# Minibinder mutants against a Sulfolobaceae nucleotidyltransferase

The starting design is a 76-residue minibinder that rests two helices against a target helix and pairs its first strand with a target strand. The target is a polymerase beta nucleotidyltransferase domain-containing protein from Sulfolobaceae, possibly a single domain of it.

Target sequence: MVRGLDYIKYLESNWKKIAEKVKLAAEKLGRVDKVVVFGSVIKGKITGSSDLDIAVFYDEKLTDREKIRRALEILNGIDEEIVVINVQVLMKNEEDFFLKFIKEYVEI

Starting design: QEISYEELRRLLDSGEIDIEELKRRALEHFGLQDNPNVFVNIGNRKAADGKRYSLKAFIRDPDDPEHVEKLVRARL

Computed backbone of the complex, before any changes:
């Protein structure tokens, strides 16, 4: 999906504030170790096909199903209606692997 | 492919979604069986009748010289 200039301007101006809302929602659900923004917002110029990619690392043991279930609750718990947000829930012990994999990120 | 919060919650809570099968199908779709770098996440967007959610598999292969991100949406 390709979005127009208004979307691009909104994402450029607001991605950090939106990520902060995601972090707050995540903290209501468990012990958050780290939240990072990665993907196209961080790697380069935002386009009409850009999503906001966020990884949330919990200091808890979580099954894959629990990770995905928690990602759903995070997204359901925020009031953002314009930006397309993708949430990846992980455990603290997956930080080194995942952060090395994505290479570029900003911690929130 | 995109569904309501209530339907996705129901599928996750019932165990009807097989996460390992979703990962396997994503790798198969791109011909990358045995690649360990498959991650599953959730995306949302606003539709006219409320928020919609999708379950996605992302493949990132650090050995791919072009570092192409690959995405498959779950069939639910």
């Amino acid at each position: 999906m390709v979005r127009g200039l208004d979307y691009i301007k909104y994402l450029e101006s607001n991605w950090k504030k939106i990520a902060e809302k995601v972090k707050l929602a995540a903290e209501k659900l468990g012990r958050v170790d780290k939240v990072v923004v990665f993907g196209s917002v961080i790697k380069g110029k935002i386009t009409g096909s850009s999503d906001l990619d966020i990884a949330v690392f919990y200091d808890e043991k979580l099954t894959d199903r629990e990770k995905i279930r928690r990602a759903l609750e995070i997204l359901n718990g925020i009031d953002e209606e314009i930006v397309v947000i993708n949430v990846q829930v992980l455990m603290k012990n997956e930080e080194d692997f995942f952060l090395k994999f994505i290479k570029e990120y900003v911690e929130i | 492919q995109e569904i309501s919060y209530e339907e996705l919650r129901r599928l996750l809570d019932s165990g009807e979604i097989d996460i390992e099968e979703l990962k396997r199908r994503a790798l198969e779709h791109f011909g990358l069986q045995d690649n360990p770098n498959v991650f599953v996440n959730i995306g949302n967007r606003k539709a006219a009748d409320g928020k919609r959610y999708s379950l996605k598999a992302f493949i990132r292969d650090p050995d791919d010289p072009e570092h192409v991100e690959k995405l498959v949406r779950a069939r639910l």

Binder Tyr5, Leu8, Leu12, Ile42 and Tyr53 cover a hydrophobic stripe formed by target Ile68, Leu72 and Leu75, with the charged target residues Asp64, Arg69 and Glu73 alongside. Binder Phe39 and Arg60 reach an aromatic patch of target Phe97, Phe98 and Phe101.

All structures and effects here are predicted, and none is measured. Each mutant is made from, and compared with, the incumbent, the best design so far. Residues belong to the binder unless marked as the target's.

## 1. Glu20→Gly

Glu20→Gly is predicted to improve binding and is carried forward. In helix 2, Glu20 lies close to the similarly charged target Asp64, whereas glycine makes no lasting contact. Relief of that repulsion probably explains the gain.

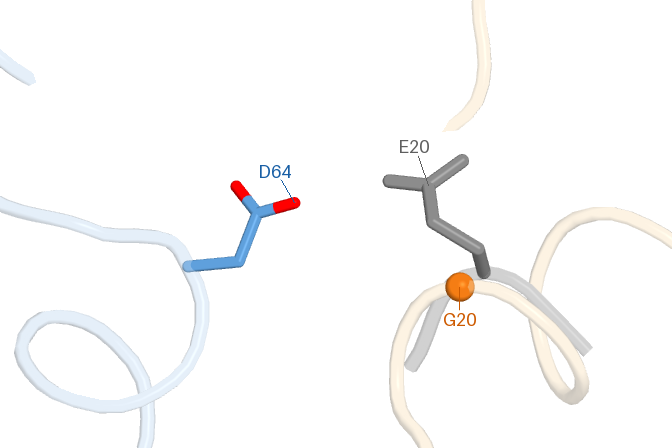
Glu20→Gly beside target Asp64, with the old side chain in gray, the new residue in orange and target residues in blue. In every panel, a dashed line is a polar contact in that particular model; a bond that most other predictions lack is treated as absent in the text.

## 2. Tyr5→His/Arg9→Leu

By the score, Tyr5→His/Arg9→Leu is far inferior. In helix 1, His5 still meets target Leu72 and Asn76 but loses tyrosine's packing and hydrogen bond with target Glu73. Leu9 stays against target Arg69 without the repulsion. The loss at position 5 is a plausible cause, though the mutations are not separated.

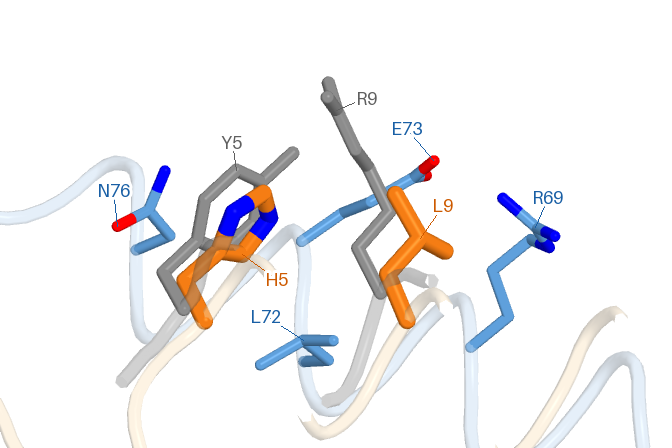
Tyr5→His/Arg9→Leu with target Arg69, Leu72, Glu73 and Asn76.

## 3. Lys51→Val

Lys51→Val leaves predicted binding about unchanged, so the incumbent stays. The loop lysine hydrogen-bonds to the backbone of target Leu75 and Ile78. Valine cannot, and Tyr53 also loses its bond to target Asn76. These bonds seem to add little, perhaps because water can replace them.

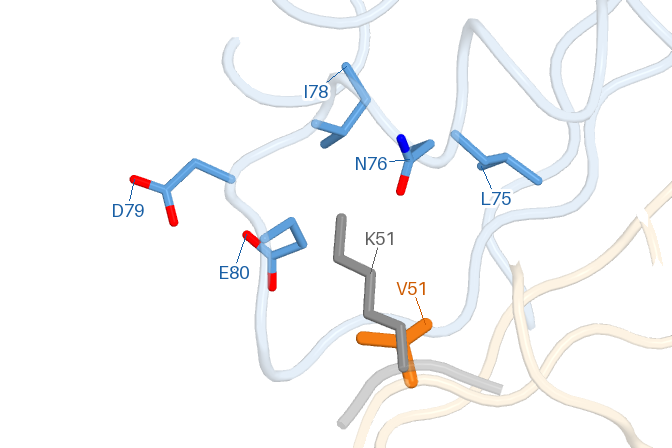
Lys51→Val near target Leu75, Asn76 and Ile78.

## 4. Leu12→Val/Asn37→Ser

The pair Leu12→Val/Asn37→Ser is predicted to impair binding. Leu12 reaches from helix 1 to target Ile68 and Arg69, while the shorter valine reaches only the arginine. Loop residue 37 touches target Phe97 either way. Thinner cover of the hydrophobic stripe may be responsible, but the serine could contribute.

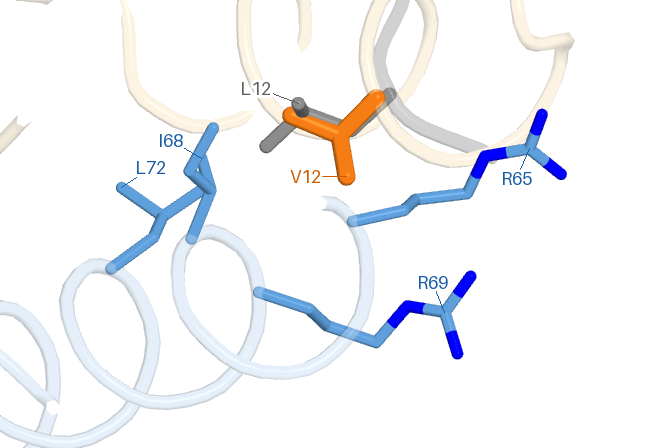
Leu12→Val facing target Ile68 and Arg69.

## 5. Asp13→Pro

Asp13→Pro is inferior by the score. A salt bridge to target Arg69 gives way to a glancing contact with target Arg65, and Ile19 comes off target Ile68. Besides removing a complementary charge, proline may distort helix 1.

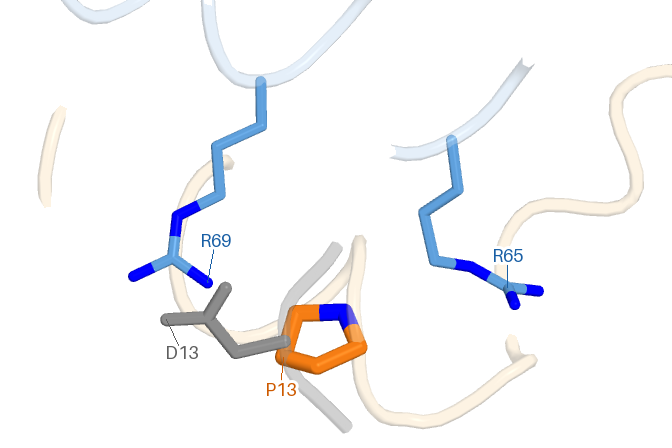
Asp13→Pro with target Arg65 and Arg69.

## 6. Leu12→Trp/Gly15→Trp

Leu12→Trp/Gly15→Trp is predicted to impair binding severely. Trp12 retains leucine's contacts with target Ile68 and Arg69 and adds packing and a backbone hydrogen bond with target Arg65. Trp15 also leans on that arginine, which the loop glycine only grazes. Meanwhile, Ile19 leaves target Asp64 and Arg60 leaves target Phe98. The contacts do not explain so large a drop, though two bulky rings may strain the fit.

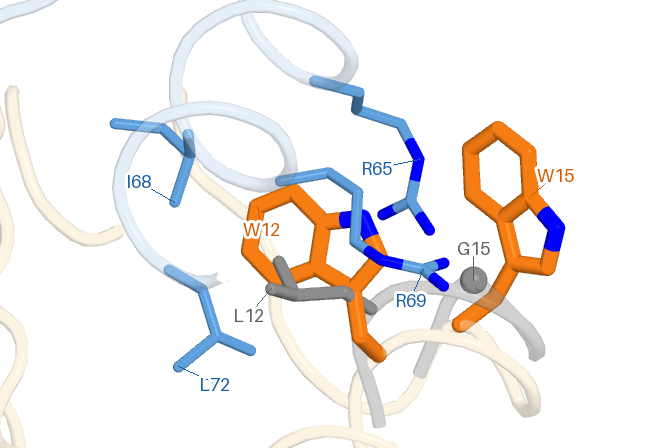
Leu12→Trp/Gly15→Trp around target Arg65, Ile68 and Arg69.

## 7. Arg9→Ala/Leu71→Arg

Arg9→Ala/Leu71→Arg is superior by the score and becomes the incumbent. Alanine removes a positive charge beside target Arg69 and only brushes the surface. In strand 3, where leucine has no steady partner, Arg71 forms a salt bridge with target Asp53. Asn41 also gains a hydrogen bond to target Gln88. Both mutations improve charge matching, so either or both could account for the gain.

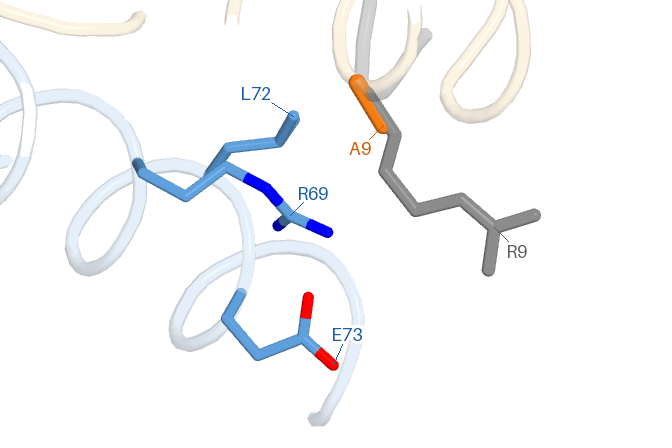
Arg9→Ala opposite target Arg69, Leu72 and Glu73.

## 8. Val40→His/Lys51→Leu

With Val40→His/Lys51→Leu, the design is far inferior by the score. It cannot be placed reliably on the target, so its contacts are unknown. In the incumbent, Val40 of strand 1 sits against target Ile68 and makes a backbone hydrogen bond to target Gln88. Since losing Lys51's hydrogen bonds is tolerated in mutant 3, suspicion falls on the larger, polar histidine, without proof.

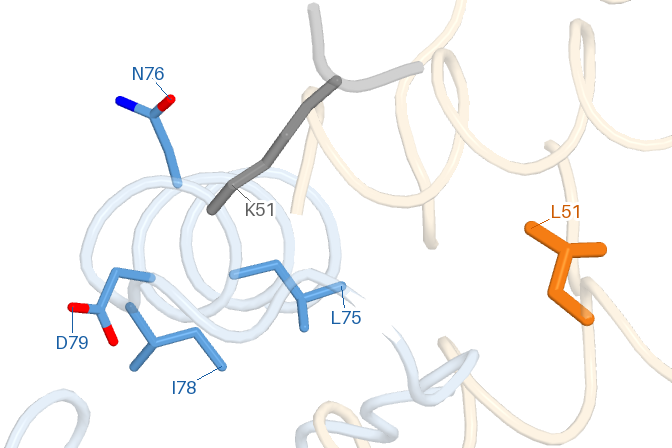
Lys51→Leu near target Leu75 and Ile78, with the mutant overlaid on the incumbent's pose.

## 9. Glu16→Asp/Asn44→His

Glu16→Asp/Asn44→His scores about level with the incumbent and is not kept. Loop residue 16 has no stable target contact in either form. In strand 1, His44 preserves packing on target Leu75 and backbone pairing with target Ile85, losing only asparagine's side-chain hydrogen bond to the latter. That bond appears dispensable.

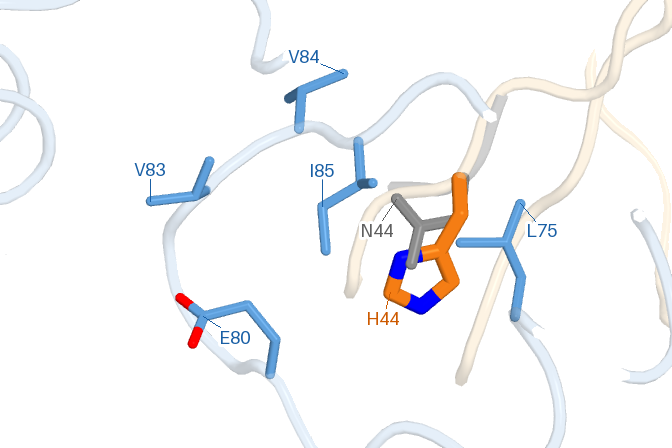
Asn44→His with target Leu75, Val84 and Ile85.

## 10. Tyr5→Arg

Tyr5→Arg is predicted to impair binding. Arginine keeps contact with target Leu72 and Asn76 and forms a salt bridge with target Glu73, but brings positive charge near target Arg69. Like histidine in mutant 2, it loses tyrosine's packing on target Glu73. A neutral ring that both packs and hydrogen-bonds there seems the better match.

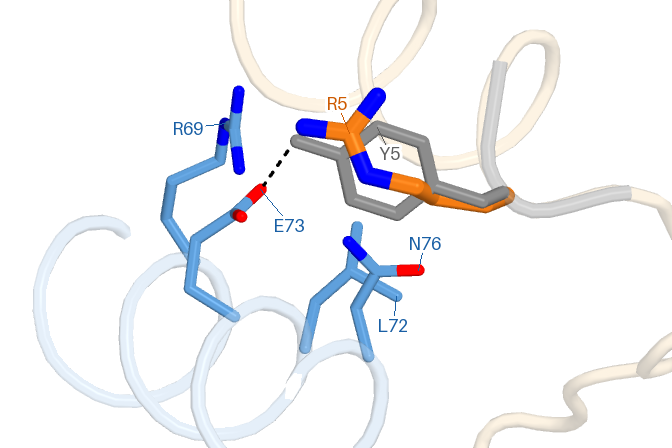
Tyr5→Arg among target Arg69, Leu72, Glu73 and Asn76.

## 11. Asn37→Glu

Predicted binding is essentially unaffected by Asn37→Glu, and the incumbent stands. Asparagine touches target Phe97 and Phe101, glutamate only the former. This loop position at the aromatic patch appears to tolerate a charge.

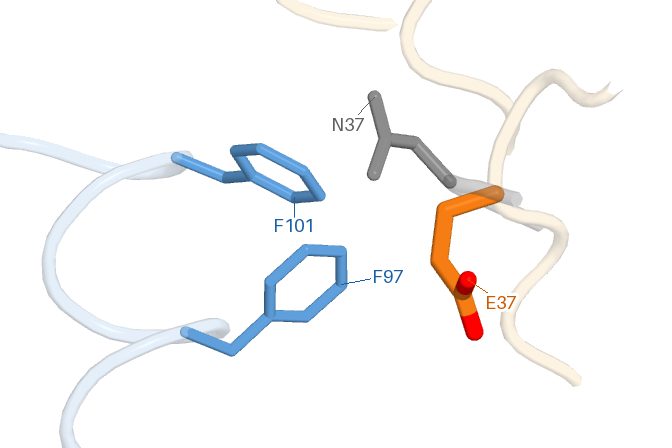
Asn37→Glu beside target Phe97 and Phe101.

## 12. Val68→Lys

Val68→Lys is predicted to improve binding and joins the incumbent. The loop valine has no persistent contact, and lysine merely skims target Phe101, yet the binder shifts. Strand 1 slides by two residues, so that Asn44 pairs with target Val87 and Lys46 with target Ile85. Ile19 gains packing on target Arg65 and Phe39 on target Glu94, while Asn37 leaves the aromatic patch. The benefit may come from this new seating, since lysine's own contact explains little.

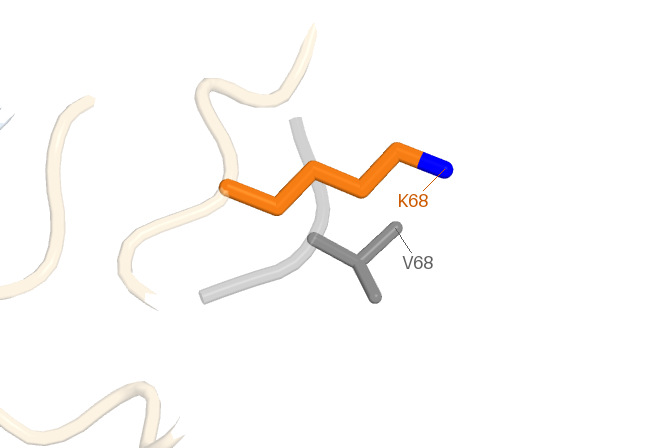
Val68→Lys, with no target residue near enough to be drawn.

## 13. Lys56→Arg

Lys56→Arg is far inferior by the score. In strand 2, lysine's salt bridge to target Asp51 is replaced by a hydrogen bond to target Asn86. The binder moves, and Ile19 and Phe39 lose their newly gained contacts. Charge alone is evidently insufficient here; arginine's broader tip may not fit the same geometry.

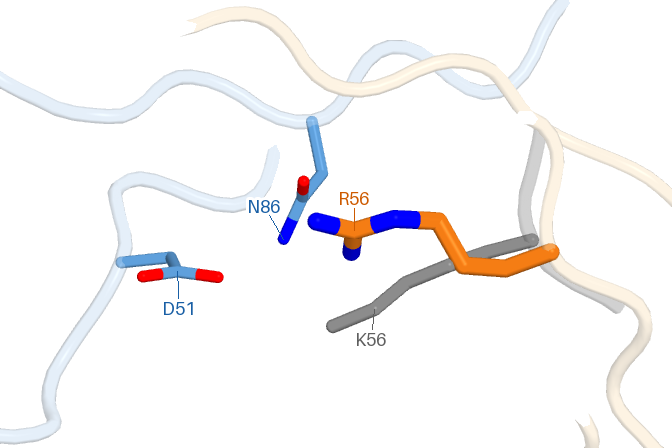
Lys56→Arg with target Asp51 and Asn86.

## 14. Arg60→Leu

Arg60→Leu is predicted to impair binding. Both side chains reach from strand 2 to target Phe97, Phe98 and Phe101, but leucine cannot hydrogen-bond to target Gln88, and the pose changes. Arginine probably suits this site because it can lie against aromatic rings while anchoring its polar tip.

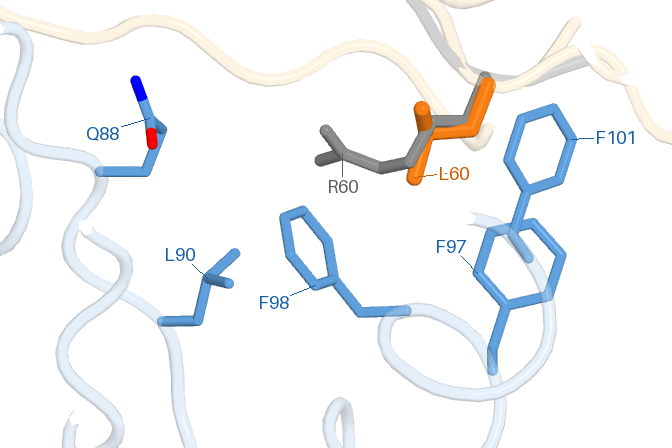
Arg60→Leu against target Gln88, Phe97, Phe98 and Phe101.

## 15. Asp61→Met

Asp61→Met is predicted to impair binding greatly. Either loop residue makes only marginal contact with target Phe101, so local contacts do not explain the result. The binder repositions, parting Ile19 from target Arg65 and Phe39 from target Glu94. Aspartate may help shape the loop, as it often does in turns.

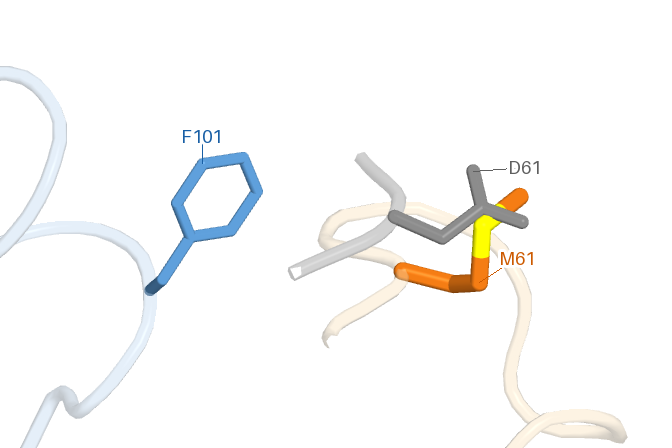
Asp61→Met near target Phe101.

## 16. Leu12→Asp/Phe58→Leu

By the score, Leu12→Asp/Phe58→Leu is inferior. Asp12 trades packing on target Ile68 and Arg69 for salt bridges with target Arg65 and Arg69. In strand 2, Phe58 rests on target Asn86 and Gln88, whereas leucine scarcely reaches the glutamine. The pose also moves. The salt bridges apparently fail to offset the lost packing, though neither mutation is isolated.

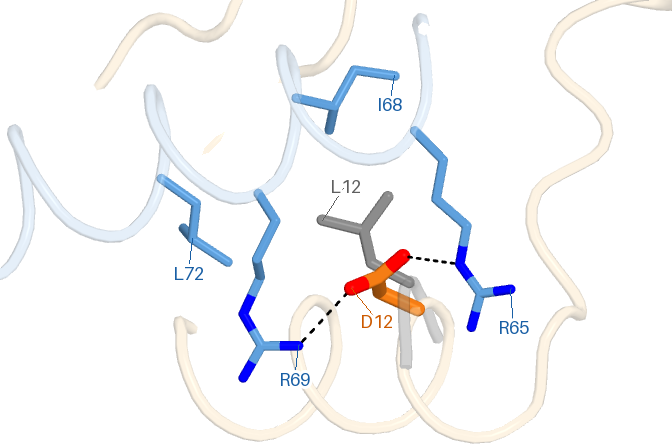
Leu12→Asp with target Arg65, Ile68 and Arg69.

## What the target wants

The best design is mutant 12, which carries Arg9→Ala/Glu20→Gly/Val68→Lys/Leu71→Arg. It is far superior to the start by the score, and its interface is confidently predicted.

Final design: QEISYEELARLLDSGEIDIGELKRRALEHFGLQDNPNVFVNIGNRKAADGKRYSLKAFIRDPDDPEHKEKRVRARL

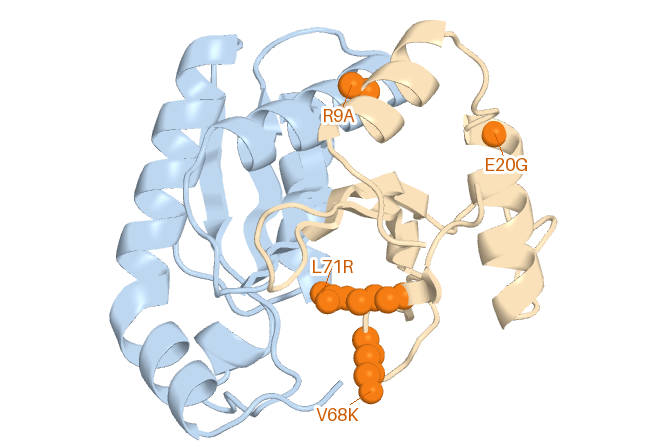
The final complex, with the target in pale blue, the binder in pale orange and side chains that differ from the start as orange spheres.

The predictions favor covering the target's hydrophobic stripe with Tyr5, Leu8, Leu12, Ile19, Ile42 and Tyr53, while strand 1 pairs with the target's backbone. At the aromatic patch they favor Phe39's ring and Arg60's combination of packing and hydrogen bonding. Several of these positions are never varied, so their roles rest on modelled contacts alone.

Around this core, the predictions favor complementary charges: acidic Asp13 at target Arg69, and basic Lys23, Lys56 and Arg71 at target Asp64, Asp51 and Asp53, respectively. They also favor small neutral residues at binder positions 9 and 20, aspartate at 61 and lysine at 68. Positions 16, 37, 44 and 51 tolerate some change, at least before the strand slides.

They disfavor like charges beside target Asp64 or Arg69, proline at binder position 13 and arginine at 56. Mutants that replace Leu12 or put histidine at 40 also fare poorly, although each carries a second mutation.